Substitutions in a minibinder against a TlpA family protein disulfide reductase

The target, a TlpA family protein disulfide reductase from Gammaproteobacteria: MKRILPLLWLLPTLALATPLRDLDGRPADLREWIGQGRWTVVMIWSWDCPICNREVEAWDLFDDAHRDRDARVIGLSINGGGEEAKARAFVEEHDLGFPSLIGTARQVDALLRRETGQGLRGTPTFLLYDPEGRPVGMQIGPLPTEAVEEILRRHDGRHETGASPVQRPARDGGMG

The starting minibinder, 64 residues long: MYYLVKLKNPNPDLGIFIYAVVDEDGDIVDIIYTPSEDPDVEIYRKDNTLIIESDGRIYFADVR

Predicted structure:
Amino acid sequence: MKRILPLLWLLPTLALATPLRDLDGRPADLREWIGQGRWTVVMIWSWDCPICNREVEAWDLFDDAHRDRDARVIGLSINGGGEEAKARAFVEEHDLGFPSLIGTARQVDALLRRETGQGLRGTPTFLLYDPEGRPVGMQIGPLPTEAVEEILRRHDGRHETGASPVQRPARDGGMG
Amino acid sequence: MYYLVKLKNPNPDLGIFIYAVVDEDGDIVDIIYTPSEDPDVEIYRKDNTLIIESDGRIYFADVR
Repeated sequence: MKRILPLLWLLPTLALATPLRDLDGRPADLREWIGQGRWTVVMIWSWDCPICNREVEAWDLFDDAHRDRDARVIGLSINGGGEEAKARAFVEEHDLGFPSLIGTARQVDALLRRETGQGLRGTPTFLLYDPEGRPVGMQIGPLPTEAVEEILRRHDGRHETGASPVQRPARDGGMG
Repeated sequence: MYYLVKLKNPNPDLGIFIYAVVDEDGDIVDIIYTPSEDPDVEIYRKDNTLIIESDGRIYFADVR
């Protein structure tokens, strides 16, 4: 057995980059919330970010108003790698109803570079995806929920949602 | 009411066109970069946020 190197042991690079996690520590994939006929607002946040603390409850209300029809919010905390308890406390303190994933700042920076071509430059940072799952917008710093509601209002006549779900083209993750 | 004003691109070989978004007072409120020479742009305002839609992308600008 020691004389035969297992092929799987010689391929540690197939062991994947460390996945994002949910706040209970389970592996999670942001793509599960993106597209599927809804606009998706990704709020990238940190527990100690003053703007995040001031604005997150407005985004919780936005999610509550929209998640059953045309939009949803998902949080992405940068507090992985040792501050998970503080991230959970942030969710509890603000009584957030939308889910959050968590990664390190390095993991989130890599995700942003893949999705937008730009790295993480501060919190909050917002990503906006359209109902087809295309990345269409990025905002560094505050974003009023009313701006996204106006986008939804203007697109309401453009996105017919009464038809049966159809197979969609694979999403192009390289849009930035 | 907002207008686009085409700006000179100092690096024309990149295939990028540059437009200023200008308000009715002639003030520049944003700069957009687009692969389209004549982009089909929607510009609208909600409160103090200008929303600019161009080439399947959405930009936000803070206005007063």

The site lay where a target helix, spanning E146 to H155, ran beside a strand carrying V136 to Q139. Target residues W39, V136, L143, A147 and I151 formed a nonpolar patch, bordered by the polar E146, E150, R154, H155 and R158. The binder met this surface with three strands: E42, Y44 and K46 on strand 4, T49, I51 and E53 on strand 5, and I58 and F60 on strand 6.

All structures, and all judgments of whether binding rose, fell or held, were computed rather than measured. Each mutant was made from the current lead, initially the starting design, and compared with it.

Mutant 1. E53V replaced a binder glutamate that lay against target H155, hydrogen-bonded to it and formed a salt bridge with R158. The substitution was predicted to be deleterious. Valine made no lasting contact, and the binder changed position. A short nonpolar side chain could supply neither polar interaction, which probably accounted for the loss.

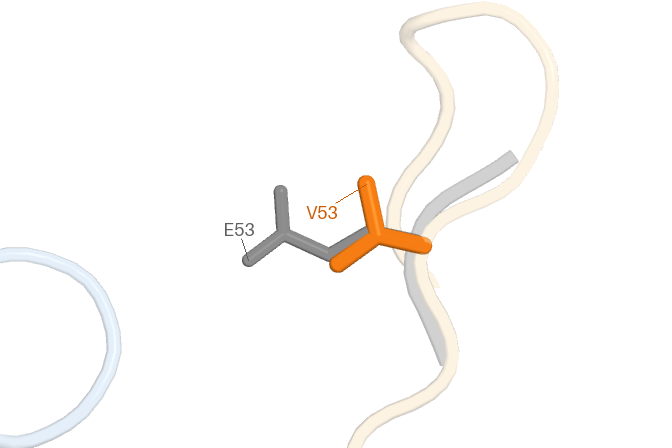
E53V, with the old binder laid onto the new pose and no target residue near enough to draw; close-ups show the old side chain in gray, the new in orange and target residues in blue. Only one of the repeated predictions is pictured each time, with dashes for its possible hydrogen bonds; some don't hold up in repeat predictions, and the text doesn't count them.

Mutant 2. R57Q changed an arginine on binder strand 6 that only grazed target V136. The predicted effect was neutral. Glutamine rested on V136 and hydrogen-bonded to the backbone of target P135, but the binder moved and its I58 lost side-chain contact with V136. These changes may have cancelled, and the starting design remained the current lead.

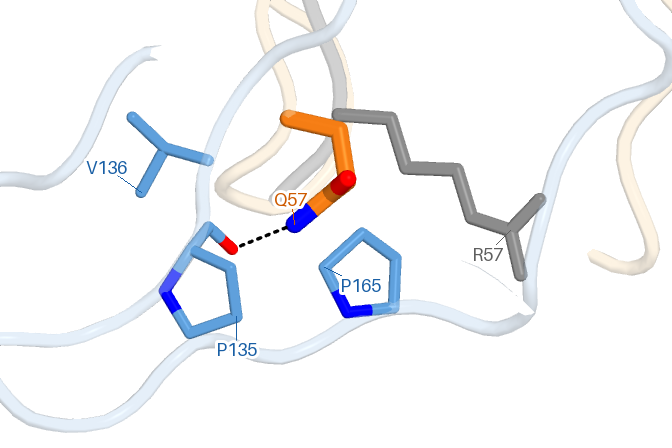
R57Q with target P135, V136 and P165, the old binder superposed on the new pose.

Mutant 3. L4F and V22K altered binder strands 1 and 2, where neither original residue was in steady contact with the target. The pair gave a predicted gain and was carried forward as the current lead. Neither new side chain engaged the target, so the contacts offered no explanation. An effect on the binder's own fold was possible, but could not be assigned to either substitution.

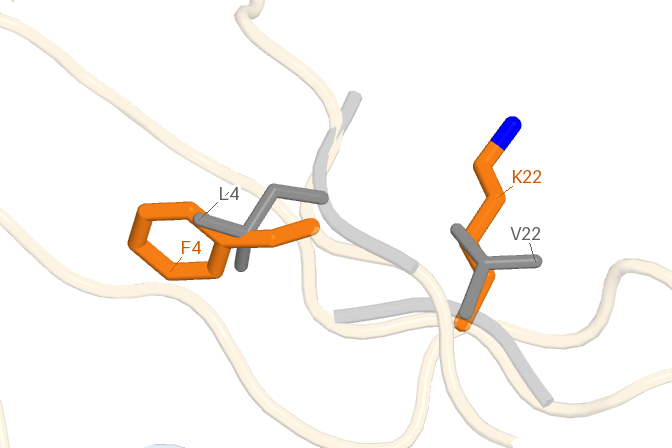
L4F and V22K, the old binder superposed on the new pose, with no target residue in drawing range.

Mutant 4. I31G removed a side chain on binder strand 3 that had no regular partner on the target. The predicted effect was negative. Glycine had no partner either. Because isoleucine suits a β-strand and glycine makes one more flexible, the likeliest cost was a less well supported sheet.

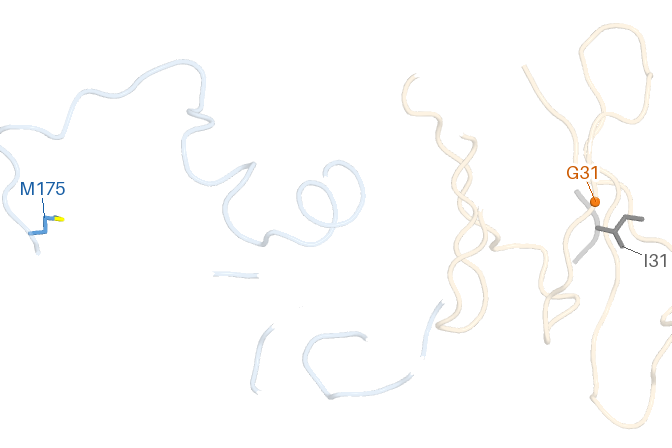
I31G with target M175.

Mutant 5. F60L replaced the binder ring that, in the current lead, lay against target Q139, L143, A147 and I151. A predicted loss followed. Leucine only brushed Q139, L143 and I151 and no longer reached A147. The binder also moved, separating its D47 from the like-charged target E146, but any relief was apparently outweighed by poorer filling of the nonpolar patch.

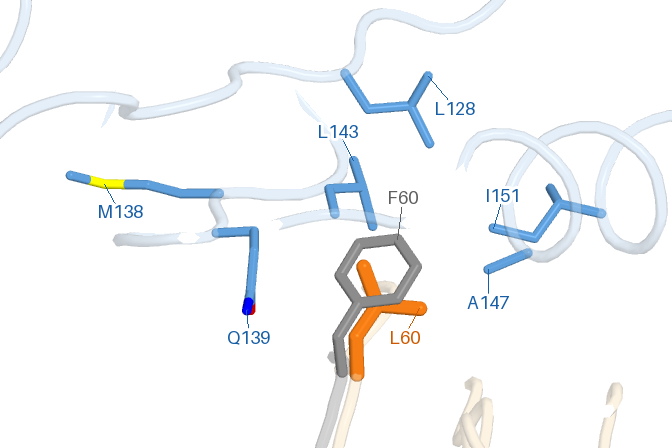
F60L with target L128, M138, Q139, L143, A147 and I151.

Mutant 6. T34D put a charge on binder strand 3, in place of a threonine with no sustained target contact. It was predicted to be deleterious. The binder sat differently, although aspartate did not engage the target. The cause may have been indirect, since aspartate is a much poorer strand former than threonine.

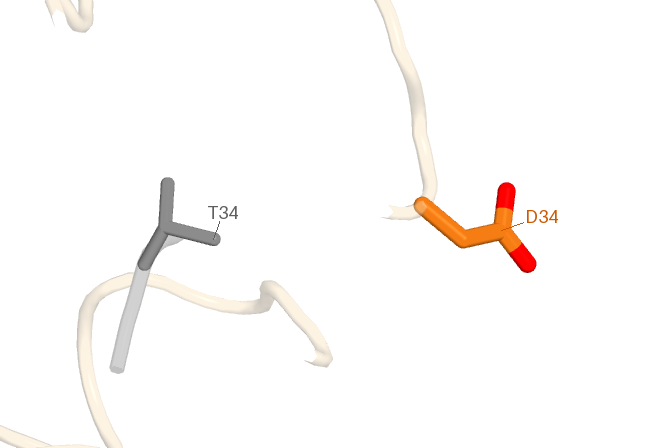
T34D, the old binder overlaid on the new pose, with no target residue close enough to show.

Mutant 7. R57I returned to the binder arginine that lightly touched target V136. This substitution was predicted to be beneficial and joined L4F and V22K in the current lead. Isoleucine merely skimmed target P135 and V136, and binder I58 again lost its packing against V136, so contacts alone did not explain the gain. As glutamine had been neutral, removing the charge seemed insufficient; the β-branched isoleucine may have steadied strand 6.

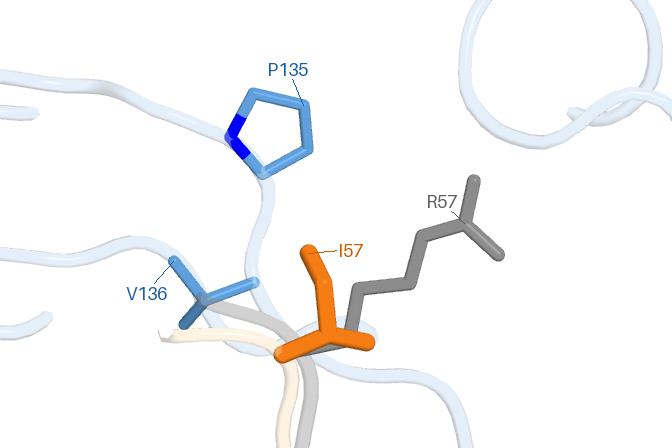
R57I with target P135 and V136, the old binder overlaid on the new pose.

Mutant 8. K46F exchanged a lysine on binder strand 4 that lay along target E146 and E150. The result was a large predicted loss. Phenylalanine kept contact with E146 alone, and the binder was displaced. A flexible, positively charged side chain presumably suited these glutamates much better than a rigid, uncharged ring.

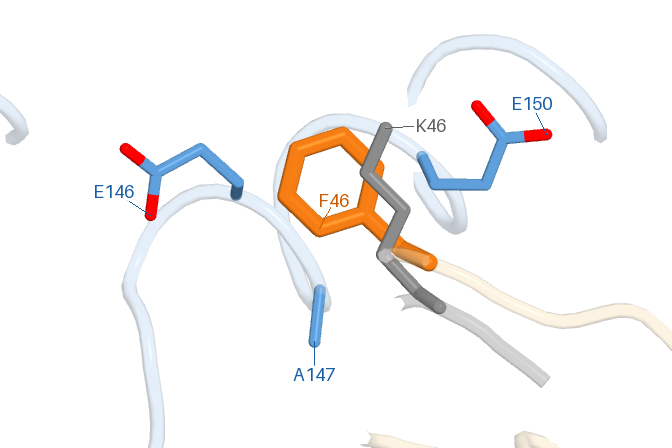
K46F with target E146, A147 and E150.

Mutant 9. E42D shortened a binder glutamate whose salt-bridge partner, target R158 at the start, was R154 in the current lead. The change was predicted to be neutral and was not kept. In an altered pose, aspartate made only glancing contact with R154. The exact bridge therefore seemed dispensable, at least while a negative charge stayed nearby.

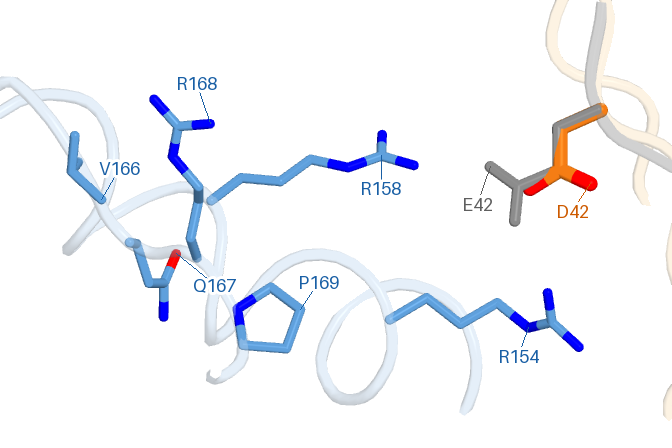
E42D with target R154, R158 and V166 to P169.

Mutant 10. E42K reversed the binder charge paired with target R154, while T49S trimmed the binder threonine resting on target A147. The predicted effect was strongly negative. Lysine found no stable partner, serine only grazed target P144 and A147, and the binder moved. Repulsion from R154 and the missing threonine methyl were both plausible causes, and this mutant could not separate them.

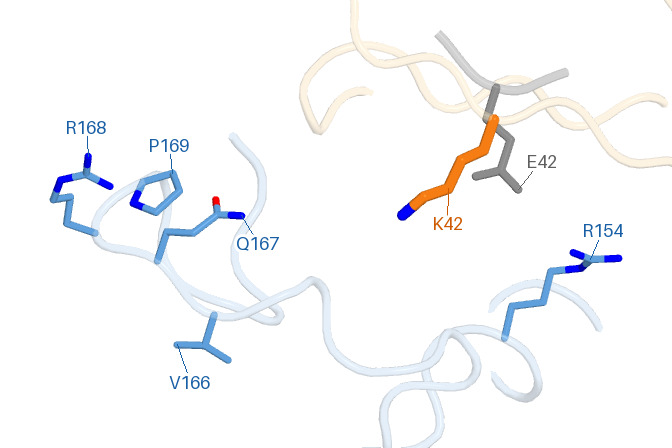
E42K with target R154 and V166 to P169.

Mutant 11. L7I and E24D were conservative substitutions at binder loop positions with no persistent target contact. Together they brought no appreciable predicted change, and the current lead stood. The pose altered, but neither new residue joined the interface, consistent with the small effect.

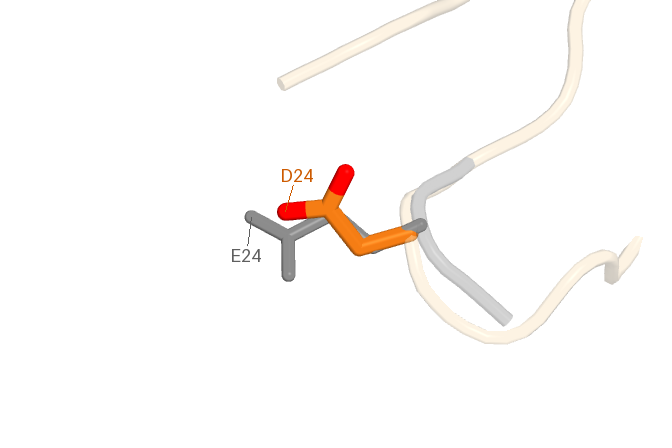
E24D in the double mutant, with no target residue near enough to draw.

Mutant 12. F60V placed a small, branched side chain where the binder's ring covered target Q139, L143, A147 and I151. It was predicted to be strongly deleterious. Valine retained Q139 and L143 but lost both helix residues. Taken with the milder loss for leucine, this suggested that hydrophobicity was not enough, and that the position needed the bulk to span from the target's strand to its helix.

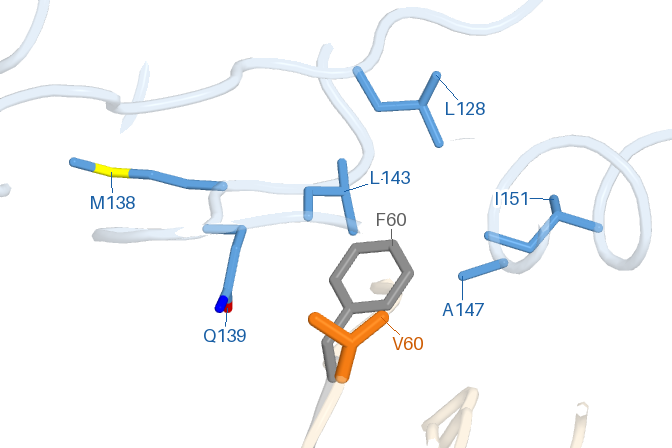
F60V with target L128, M138, Q139, L143, A147 and I151.

Mutant 13. E24D, now alone, shortened the binder loop glutamate that lay outside the interface. The predicted effect was neutral, and the substitution was left behind. Aspartate also stayed clear of the target despite some movement of the binder. Comparison with mutant 11 implied that L7I had done little as well.

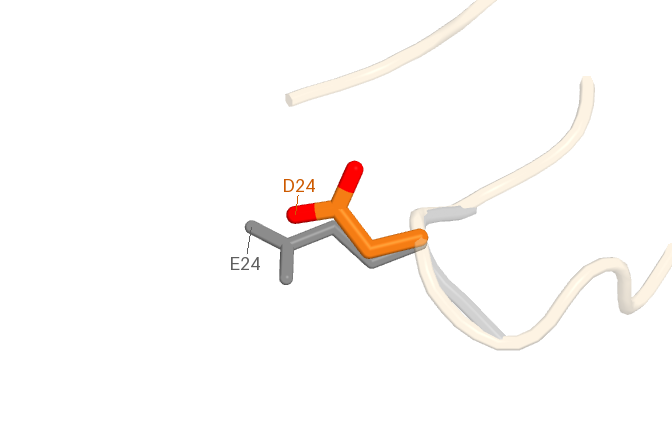
E24D alone, the old binder superposed on the new pose, with no target residue in drawing range.

Mutant 14. E53R reversed the charge of the binder glutamate that still lay against target H155 and hydrogen-bonded to it. The predicted loss was large. Arginine gave up both interactions and brought its positive charge close to target R158. Valine had only removed favorable contacts, so the added repulsion might explain the heavier penalty, although the two were made in different leads.

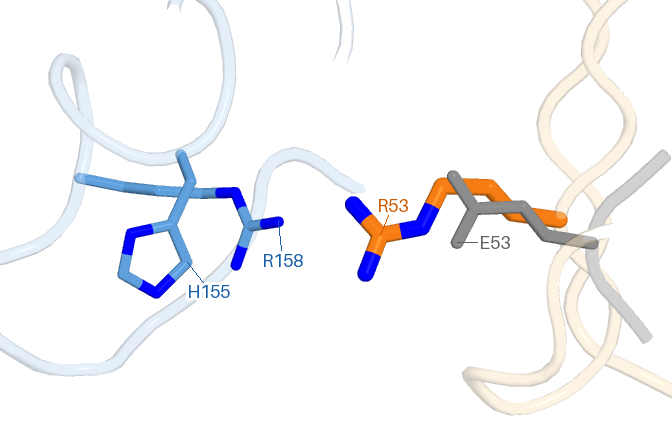
E53R with target H155 and R158.

Mutant 15. D27N and D62K replaced two binder aspartates, in a loop and on strand 6 respectively, neither of which steadily touched the target. The pair was predicted to be neutral and was not adopted. The binder settled differently, but neither new residue gained a partner. Making the binder more positive thus seemed tolerable away from the contact surface.

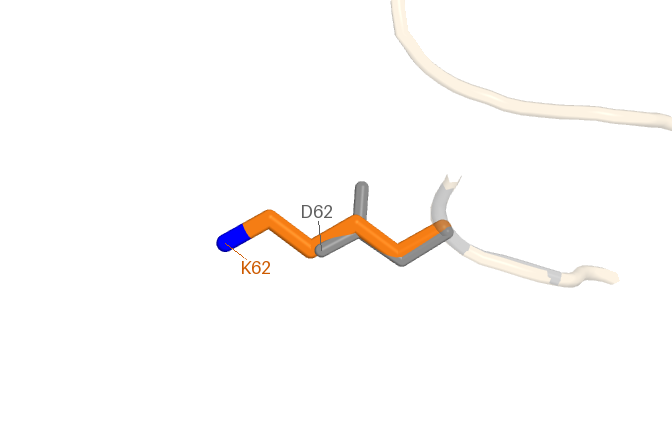
D62K, with no target residue close enough to show.

Mutant 16. D47G removed a binder loop aspartate that brushed target E146, and S54A changed a strand 5 serine with no regular target contact. Neither gain nor loss was predicted, so the current lead was retained. The pose changed, and both new residues were free of lasting contacts. Any benefit from removing an acid near E146 was probably small or offset by other effects of the pair.

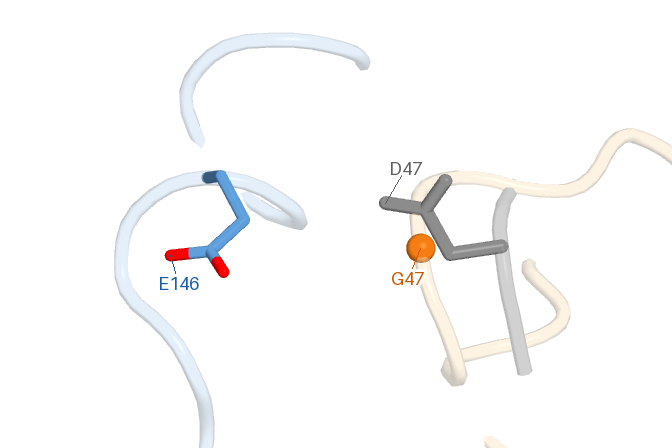
D47G with target E146.

Mutant 17. Y33E swapped a tyrosine on binder strand 3, which made no consistent target contact, for an acid. It was predicted to be neutral and was not carried forward. The binder repositioned, but glutamate did not engage the target either, suggesting that the interface depended little on this side chain.

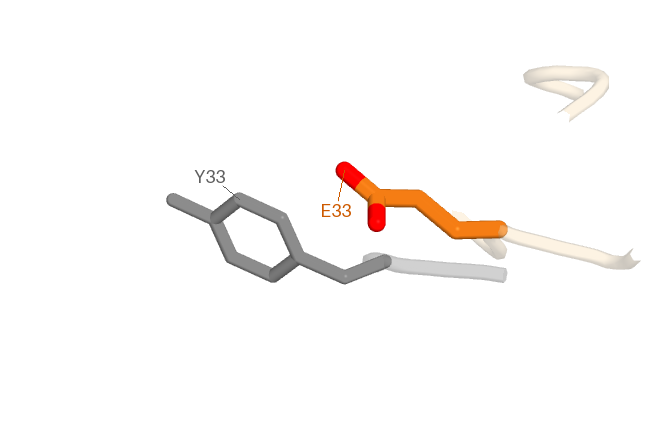
Y33E, the old binder overlaid on the new pose, with no target residue near enough to draw.

The best design overall was mutant 7, carrying L4F, V22K and R57I: MYYFVKLKNPNPDLGIFIYAVKDEDGDIVDIIYTPSEDPDVEIYRKDNTLIIESDGIIYFADVR

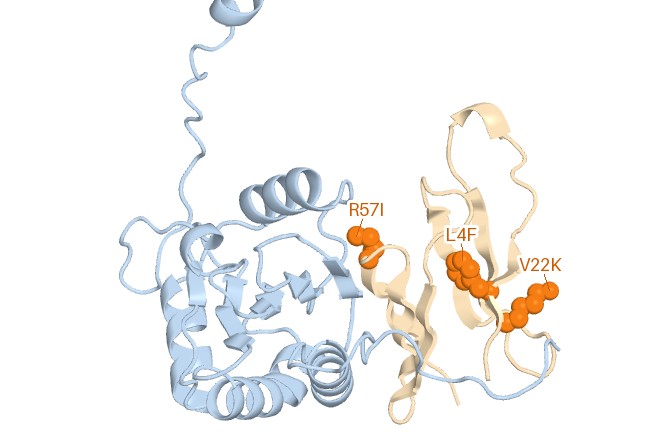
The final complex, with the target in pale blue, the binder in pale orange and the side chains changed by L4F, V22K and R57I as orange spheres.

This design was predicted to bind better than the starting one, and its interface was modelled with confidence. Its substitutions all lay outside the main contacts, so the gains may have come from better support of an existing binding surface.

For this target, the predictions favored a nonpolar center presented on a β-sheet. A large aromatic residue at binder position 60 covered target Q139, L143, A147 and I151. Binder I58 met target W39 and I151 and made a backbone hydrogen bond to V136, while binder I51 lay against target A147, E150 and I151. Binder T49 rested on target A147, and binder Y44 on target E150 and R154. The case for these last four rested mainly on structure, since Y44, I51 and I58 were never varied and T49 was never varied alone.

Around that center, the predictions favored complementary polar side chains on the binder: glutamate at 53 for target H155, lysine at 46 for target E146 and E150, and an acid of either length at 42 near target R154. They also favored isoleucine at binder position 57, at the edge of the contact. They argued against shrinking F60, replacing K46 or E53 with nonpolar residues, putting positive charge near the target's R154 and R158, and introducing poor strand formers at binder positions 31 and 34.